Target, a MIP18 family-like domain-containing protein from unclassified Candidatus Omnitrophota: MPTREEVIEAVKQVYDPEIPVNVYDLGLIYEINVQGQKVVLKMTLTSQGCPSARELPDMVRTRIAVLPNVQDVDVQLVWDPAWNPSMISPQGKQILKLEDEY

Starting binder, a nanobody (VHH) of 115 residues: QVQLVESGGGLVQAGGSLRLSCAASGFIPNPDQMAWYRQAPGKEREWVAAIRPSSGGTKYADSVKGRFTISRDNAKNTVYLQMNSLKPEDTAVYYCYVVGDNLYWGQGTQVTVSA

Modelled complex:
Amino acid sequence: MPTREEVIEAVKQVYDPEIPVNVYDLGLIYEINVQGQKVVLKMTLTSQGCPSARELPDMVRTRIAVLPNVQDVDVQLVWDPAWNPSMISPQGKQILKLEDEY
Amino acid sequence: QVQLVESGGGLVQAGGSLRLSCAASGFIPNPDQMAWYRQAPGKEREWVAAIRPSSGGTKYADSVKGRFTISRDNAKNTVYLQMNSLKPEDTAVYYCYVVGDNLYWGQGTQVTVSA
Repeated sequence: MPTREEVIEAVKQVYDPEIPVNVYDLGLIYEINVQGQKVVLKMTLTSQGCPSARELPDMVRTRIAVLPNVQDVDVQLVWDPAWNPSMISPQGKQILKLEDEY
Repeated sequence: QVQLVESGGGLVQAGGSLRLSCAASGFIPNPDQMAWYRQAPGKEREWVAAIRPSSGGTKYADSVKGRFTISRDNAKNTVYLQMNSLKPEDTAVYYCYVVGDNLYWGQGTQVTVSA
């Protein structure tokens, strides 16, 4: 049975192609539910119009699917609440220089 | 919706200069940060420079300090990147980003620096 922490670490390896932060620290992951050997994940995108970003749910699914003891992965793309920059984690804000003094 | 449009890229010889501009197609309320990123072929997109509209404060990546200057026209909500003493290593697509009520970025402008 995969742990929630193992799923989070897998998701942190998936990067947004246009914003150089992994999808977890960018605040794109809304829910992670581990149901035995099935992982159900709700996520969003920073922009509905970017073709590269529309591949992100499949990239997340694939990276979770290679975890030991995972049999099924359901990644659901959701739009509510709409993503905004306040959802970026402290680590993500540091990478993007959003909290630096200057 | 609001889109950013970068311009001013092109082909230049090493040691030369270019000035990039970034204009918004509409109003962006209360911008917190405006920045330039770049992406060279086969590399990850990297931060280059940023400006805070509120203070006028600026910050630069070590690789561009002393050569690049970010500036802003408050009245037009336009941001600029003056690039001097250009090197082949500066060859990249340059992207403008604005953080405010949302995150905005453009499609980029190509800068190519020949030896």

Residues are numbered sequentially along each chain, not by an antibody scheme. All structures and effects described here were predicted by a structural model and, although plausible, remain unverified.

The site consisted mostly of loops. In the target's L96 to Y102 segment, binder Q33 and R52 hydrogen-bonded to the backbone, binder K59 formed a salt bridge with D100, and all three touched Y102. At the target's E18 to P20 loop, binder R45 and Y97 hydrogen-bonded to the E18 backbone, with Y37 and W105 packed nearby. In CDR3, V99 rested against target P85 and L98, and L103 against target I19 and W83.

Each variant was compared with the parent sequence, the best design up to that point, and its replacements were carried forward only where stated.

## V99->I and N102->W

Under V99->I and N102->W, predicted affinity fell sharply. In the parent's CDR3, V99 lay against target P85 and L98, while N102 only grazed target W83 and P85. The variant could not be placed reliably on the target. Both replacements added bulk near P85, so crowding was a possible cause, although neither was tested alone.

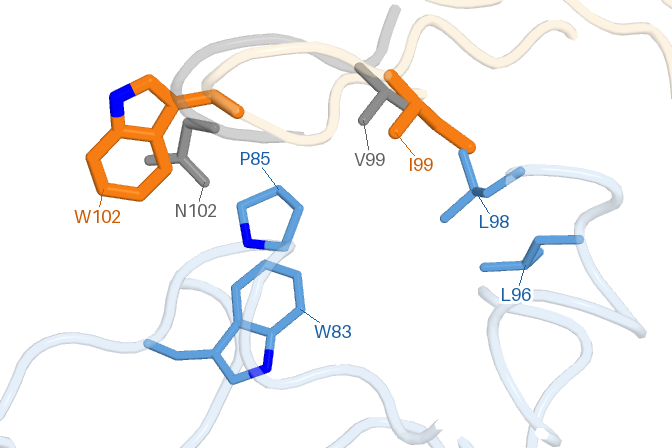
V99->I and N102->W beside target W83, P85, L96 and L98, with old side chains gray, new ones orange and target residues blue. Dashes in these pictures mark polar contacts in a single prediction; the text goes by what most predictions agree on, which may be fewer bonds.

## M34->T

M34->T weakened predicted binding. This CDR1 methionine had no stable target contact, yet with threonine the binding orientation became uncertain. The position usually faces the nanobody core, so the effect may have been indirect; the contacts did not explain it.

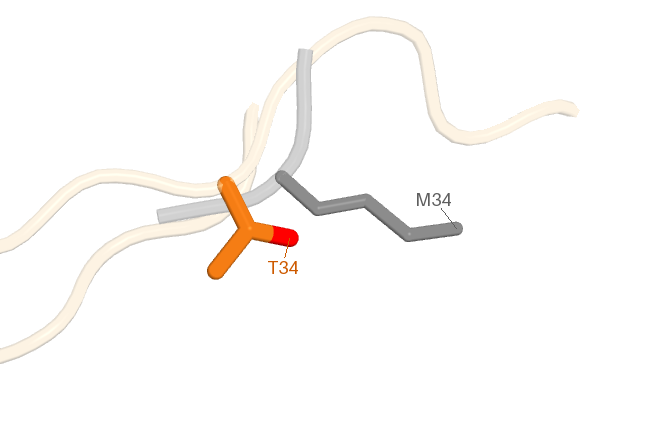
M34->T, with no target residue close enough to be drawn.

## R52->Q and N102->D

Here R52->Q and N102->D greatly lowered predicted binding, leaving no dependable complex. R52, in CDR2, had hydrogen-bonded to the backbone of target L98 and D100 and lain against target Y102. Shorter, uncharged glutamine would struggle to reproduce this, making it a likelier cause than the change at the marginal N102.

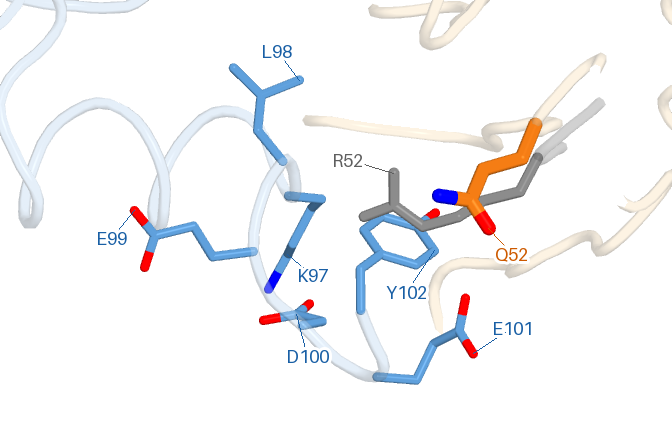
R52->Q beside the target segment from K97 to Y102.

## M34->D and N102->D

The predicted effect of M34->D and N102->D on target engagement was an improvement, and this variant became the parent sequence. Binder D102 hydrogen-bonded to target S47, where asparagine had only brushed W83 and P85. Binder W105 also gained packing and a backbone hydrogen bond with target Q48. D34 made no lasting contact. A carboxylate is a good acceptor for serine, but the two replacements could not be credited separately.

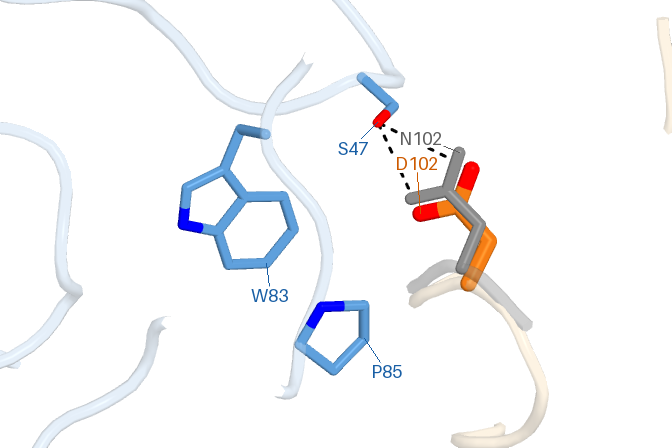
N102->D near target S47, W83 and P85.

## D101->E

Under D101->E, predicted affinity held steady, and the parent was retained. Either acid at this CDR3 position only skimmed target N84 and P85, so the extra methylene apparently had little to gain or disturb.

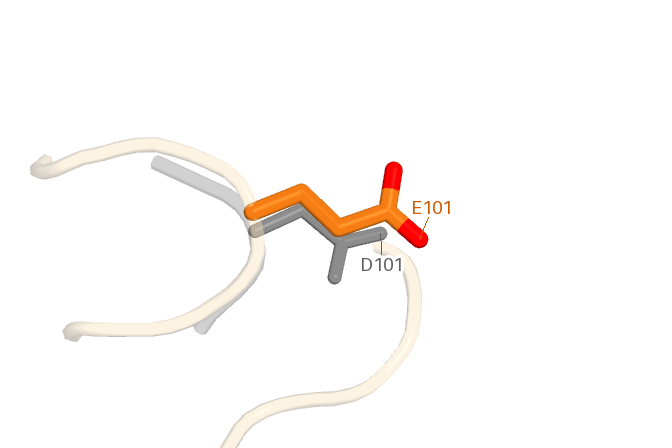
D101->E, with no target residue close enough to be drawn.

## A50->P and R52->G

A50->P and R52->G severely weakened predicted binding, and no reliable arrangement emerged. Both CDR2 residues had contacted target Y102. Glycine removed the side chain that bonded to the target's L98 and D100 backbone, while proline may have distorted the binder's strand. Either could have sufficed.

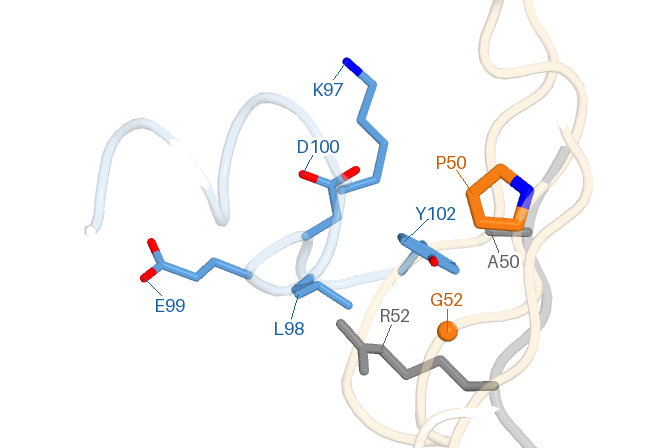
A50->P and R52->G laid onto the parent's pose, beside target K97 to D100 and Y102.

## Y97->D and D102->M

Here Y97->D and D102->M lowered predicted binding steeply, leaving the pose unresolved. Binder Y97 had hydrogen-bonded to the backbone of target E18, and binder D102 to target S47. Aspartate probably could not reach as far as tyrosine and brought negative charge toward E18, while methionine is a poor hydrogen-bond partner.

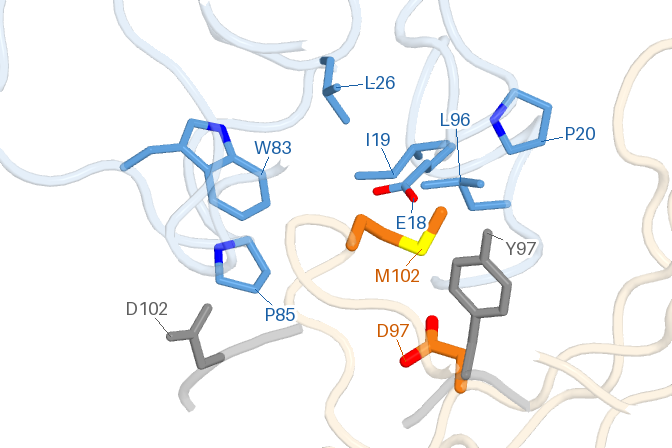
Y97->D and D102->M laid onto the parent's pose, near target E18, I19, P20, W83 and P85.

## D32->E

The predicted effect of D32->E was stronger target engagement, and the replacement entered the parent sequence. Neither residue at this CDR1 position touched the target consistently, so contacts did not account for the gain. An influence on the loop carrying binder Q33 was conceivable.

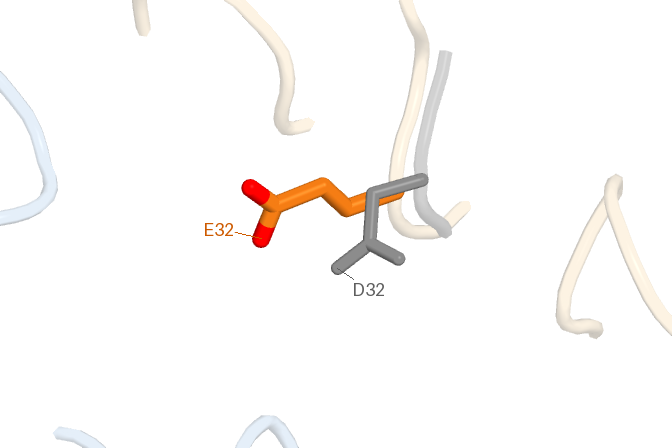
D32->E, with no target residue close enough to be drawn.

## T58->F and V99->F

Under T58->F and V99->F, predicted affinity declined. Binder F99 kept valine's contact with target L98 but lost that with P85, although binder Y37 picked up packing against target L96. F58, in CDR2, remained as peripheral to target Y102 as threonine had been. The ring at 99 may have fitted less well than compact valine, but was not tested alone.

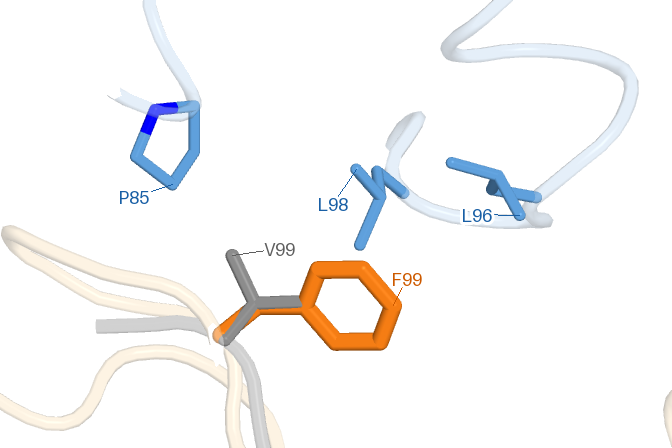
V99->F near target P85, L96 and L98.

## G100->I and D102->G

G100->I and D102->G greatly weakened predicted binding, and the nanobody found no well-defined position. Binder G100 had only grazed target P85, but glycine permits turns that branched isoleucine resists. CDR3 may therefore have changed shape, besides losing the side chain that bonded to target S47.

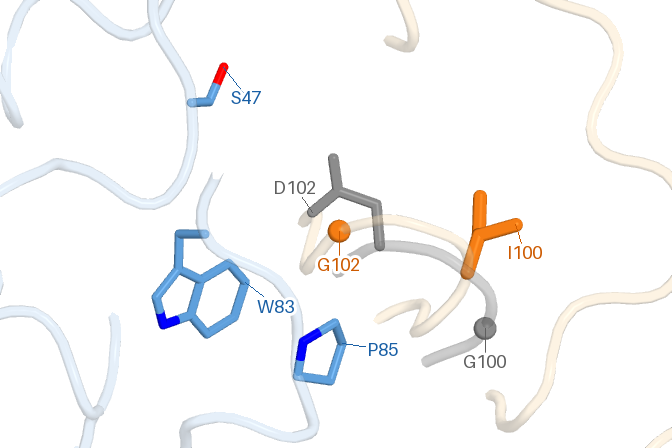
G100->I and D102->G near target S47, W83 and P85.

## R52->T and D102->G

Here R52->T and D102->G sharply lowered predicted binding, with no trustworthy pose. Threonine was presumably too short to replace arginine's bonds to the target's L98 and D100 backbone, and glycine offered target S47 no side chain. Every replacement of R52 had now accompanied a large loss, though always alongside another change.

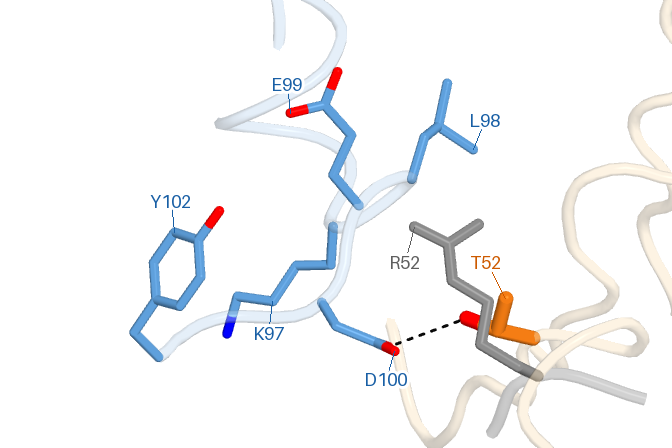
R52->T beside target K97 to D100 and Y102.

## Q33->H and D102->N

The predicted effect of Q33->H and D102->N was reduced target engagement. In the parent, Q33 of CDR1 hydrogen-bonded to the backbone of target L96 and K97. Histidine lost these bonds, although it lay against K97 and L98 and kept the bond to target Y102. Binder N102 still bonded to target S47, so that contact did not require a charge. The missing backbone bonds were the likelier cause.

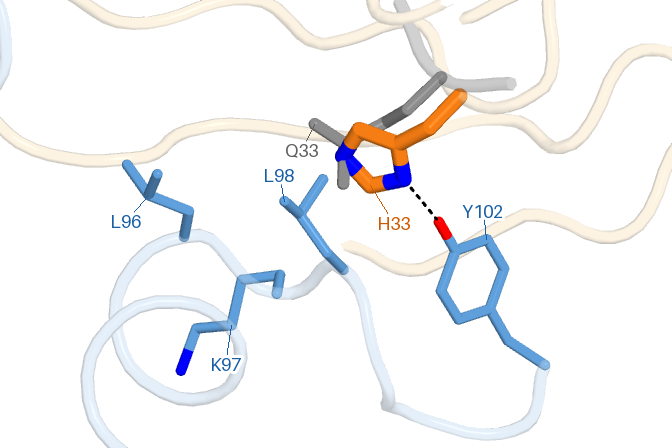
Q33->H beside target L96, K97, L98 and Y102.

## T58->W and K59->Q

Under T58->W and K59->Q, predicted affinity dropped steeply and the complex became ill-defined. K59, in CDR2, had paired with target D100 and lain along target Y102, and neutral glutamine cannot form that salt bridge. T58 had hardly reached Y102, although tryptophan's bulk there may also have contributed.

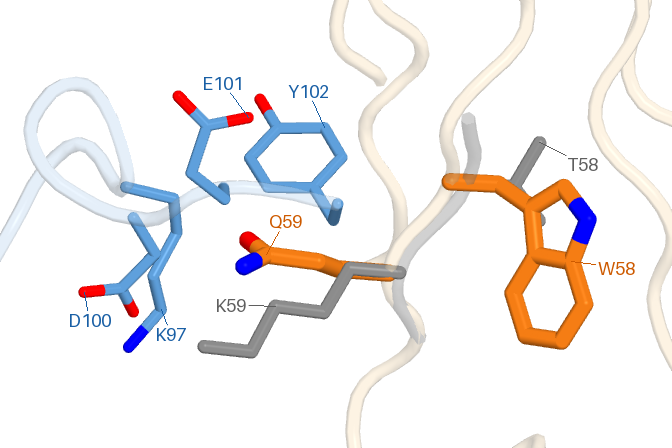
T58->W and K59->Q laid onto the parent's pose, near target K97, D100, E101 and Y102.

## Q33->W and D101->L

Q33->W and D101->L greatly weakened predicted binding, and no convincing pose remained. Tryptophan probably could neither fit where glutamine met target L96, K97, L98 and Y102 nor reproduce its hydrogen bonds. Binder D101 had been marginal to target N84 and P85, but the cost of removing its charge was unknown.

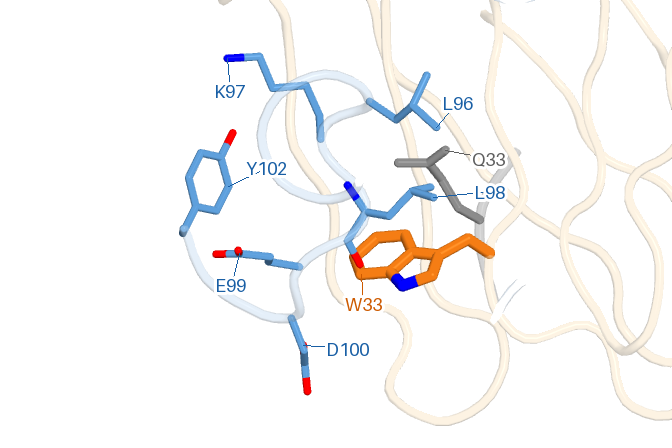
Q33->W beside target L96 to D100 and Y102.

## G100->S and D101->E

Here G100->S and D101->E lowered predicted binding by a wide margin. The contacts gave no explanation: both binder positions stayed at the fringe of target P85, and binder Y37 gained packing against target L96. Because D101->E alone had been neutral in an earlier parent, suspicion fell on the loss of glycine and its backbone freedom.

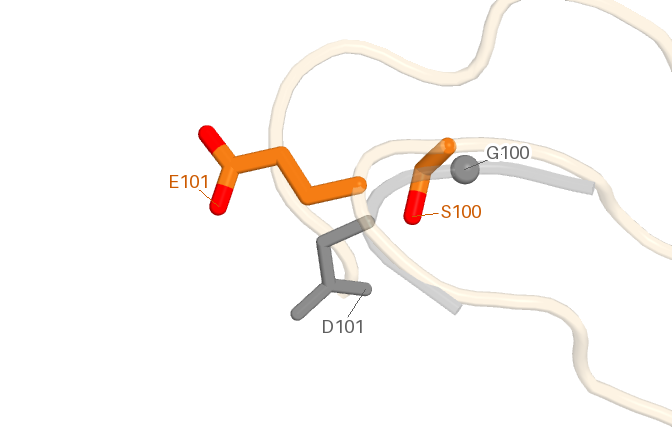
G100->S and D101->E, with no target residue close enough to be drawn.

## P29->F and S55->H

The predicted effect of P29->F and S55->H was improved target engagement, and both joined the parent sequence. In CDR2, S55 had scarcely reached target Y102, whereas the longer histidine hydrogen-bonded to its backbone. This bond offered a plausible explanation, although F29, which like proline made no persistent contact, might have helped by altering CDR1.

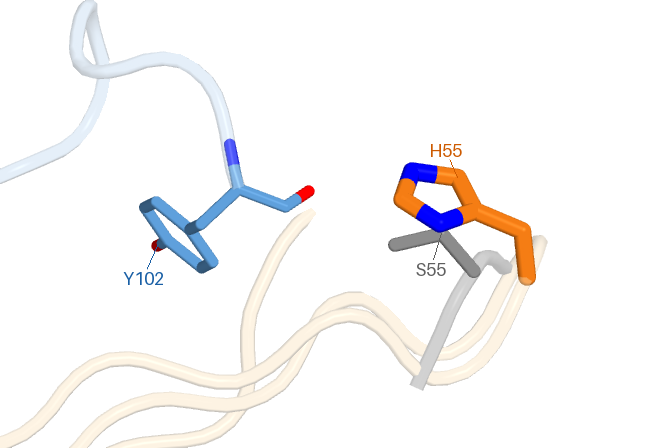
S55->H beside target Y102.

## Q33->N

Under Q33->N, predicted affinity fell sharply. Asparagine preserved the contacts with target K97, L98 and Y102 but lost the hydrogen bond to the L96 backbone. Binder R52 gained a bond to the target's E99 backbone, while binder K59 lost its salt bridge with target D100. Shortening the amide by one methylene thus appeared to unsettle the surrounding network.

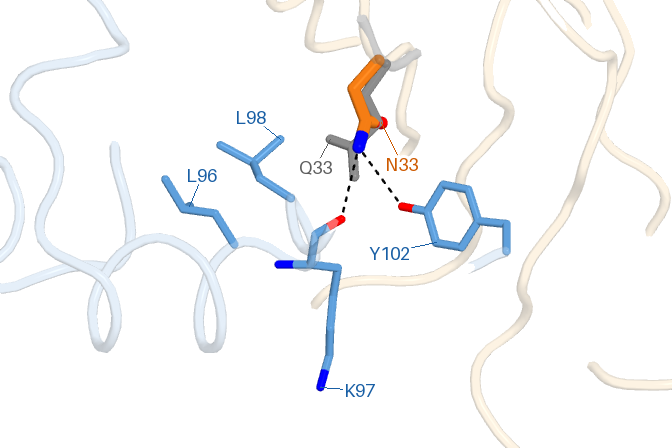
Q33->N beside target L96, K97, L98 and Y102.

## D34->E and G57->S

D34->E and G57->S severely weakened predicted binding, leaving the orientation uncertain. Binder D34 had no regular target contact and G57 only skirted target Y102, so lost contacts explained little. Serine may have strained CDR2, or glutamate may have been poorly accommodated within the nanobody.

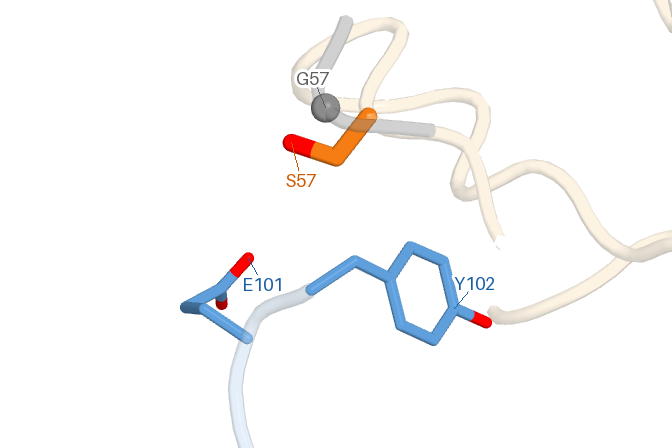
G57->S near target E101 and Y102.

## P31->I

Here P31->I lowered predicted binding. Neither side chain engaged the target steadily, so any explanation was indirect: proline's rigidity may have helped to shape CDR1 just ahead of Q33.

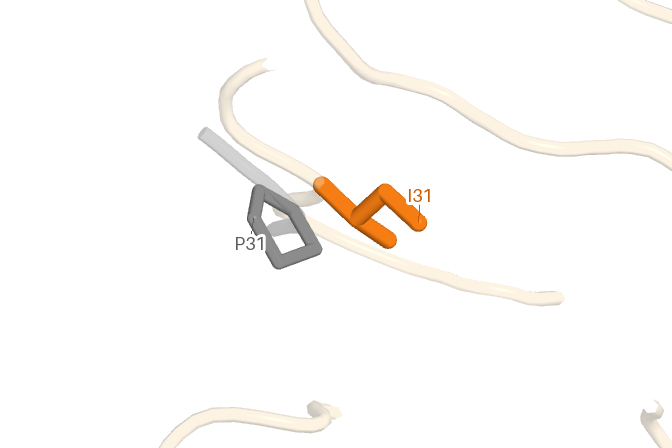
P31->I, with no target residue close enough to be drawn.

## The resulting design and its requirements

The best design carried P29->F, D32->E, M34->D, S55->H and N102->D. Its predicted binding was far better than that of the starting nanobody, and its interface was modelled with moderate confidence.

Final sequence: QVQLVESGGGLVQAGGSLRLSCAASGFIFNPEQDAWYRQAPGKEREWVAAIRPSHGGTKYADSVKGRFTISRDNAKNTVYLQMNSLKPEDTAVYYCYVVGDDLYWGQGTQVTVSA

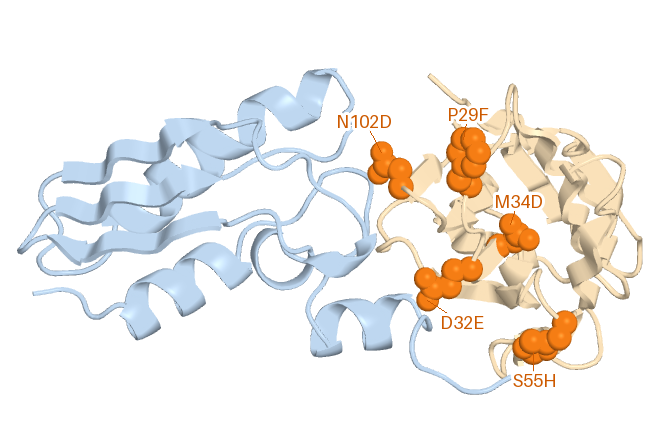
The whole final complex, with the target pale blue, the binder pale orange and side chains that differ from the start shown as orange spheres.

The predictions favored polar side chains long enough to reach the backbone of the target's L96 to Y102 segment. Glutamine at binder position 33 had the most direct support, since even asparagine was costly. Paired replacements also supported arginine at 52, lysine at 59 opposite target D100, and histidine at 55 beside target Y102.

Elsewhere, the favored binder had tyrosine at 97 for the target's E18 backbone, compact valine at 99 against target P85 and L98, and a small hydrogen-bonding residue at 102, aspartate in the best design, for target S47. Binder Y37, R45, W47, L103 and W105 completed the interface but were never varied.

The predictions argued against shortening the polar anchors, adding bulk at binder positions 33 and 99, and replacing the glycines at 57 and 100, although much of this evidence came from paired changes. They also favored E32 and P31 in CDR1, where replacements altered predicted binding without any steady contact with the target.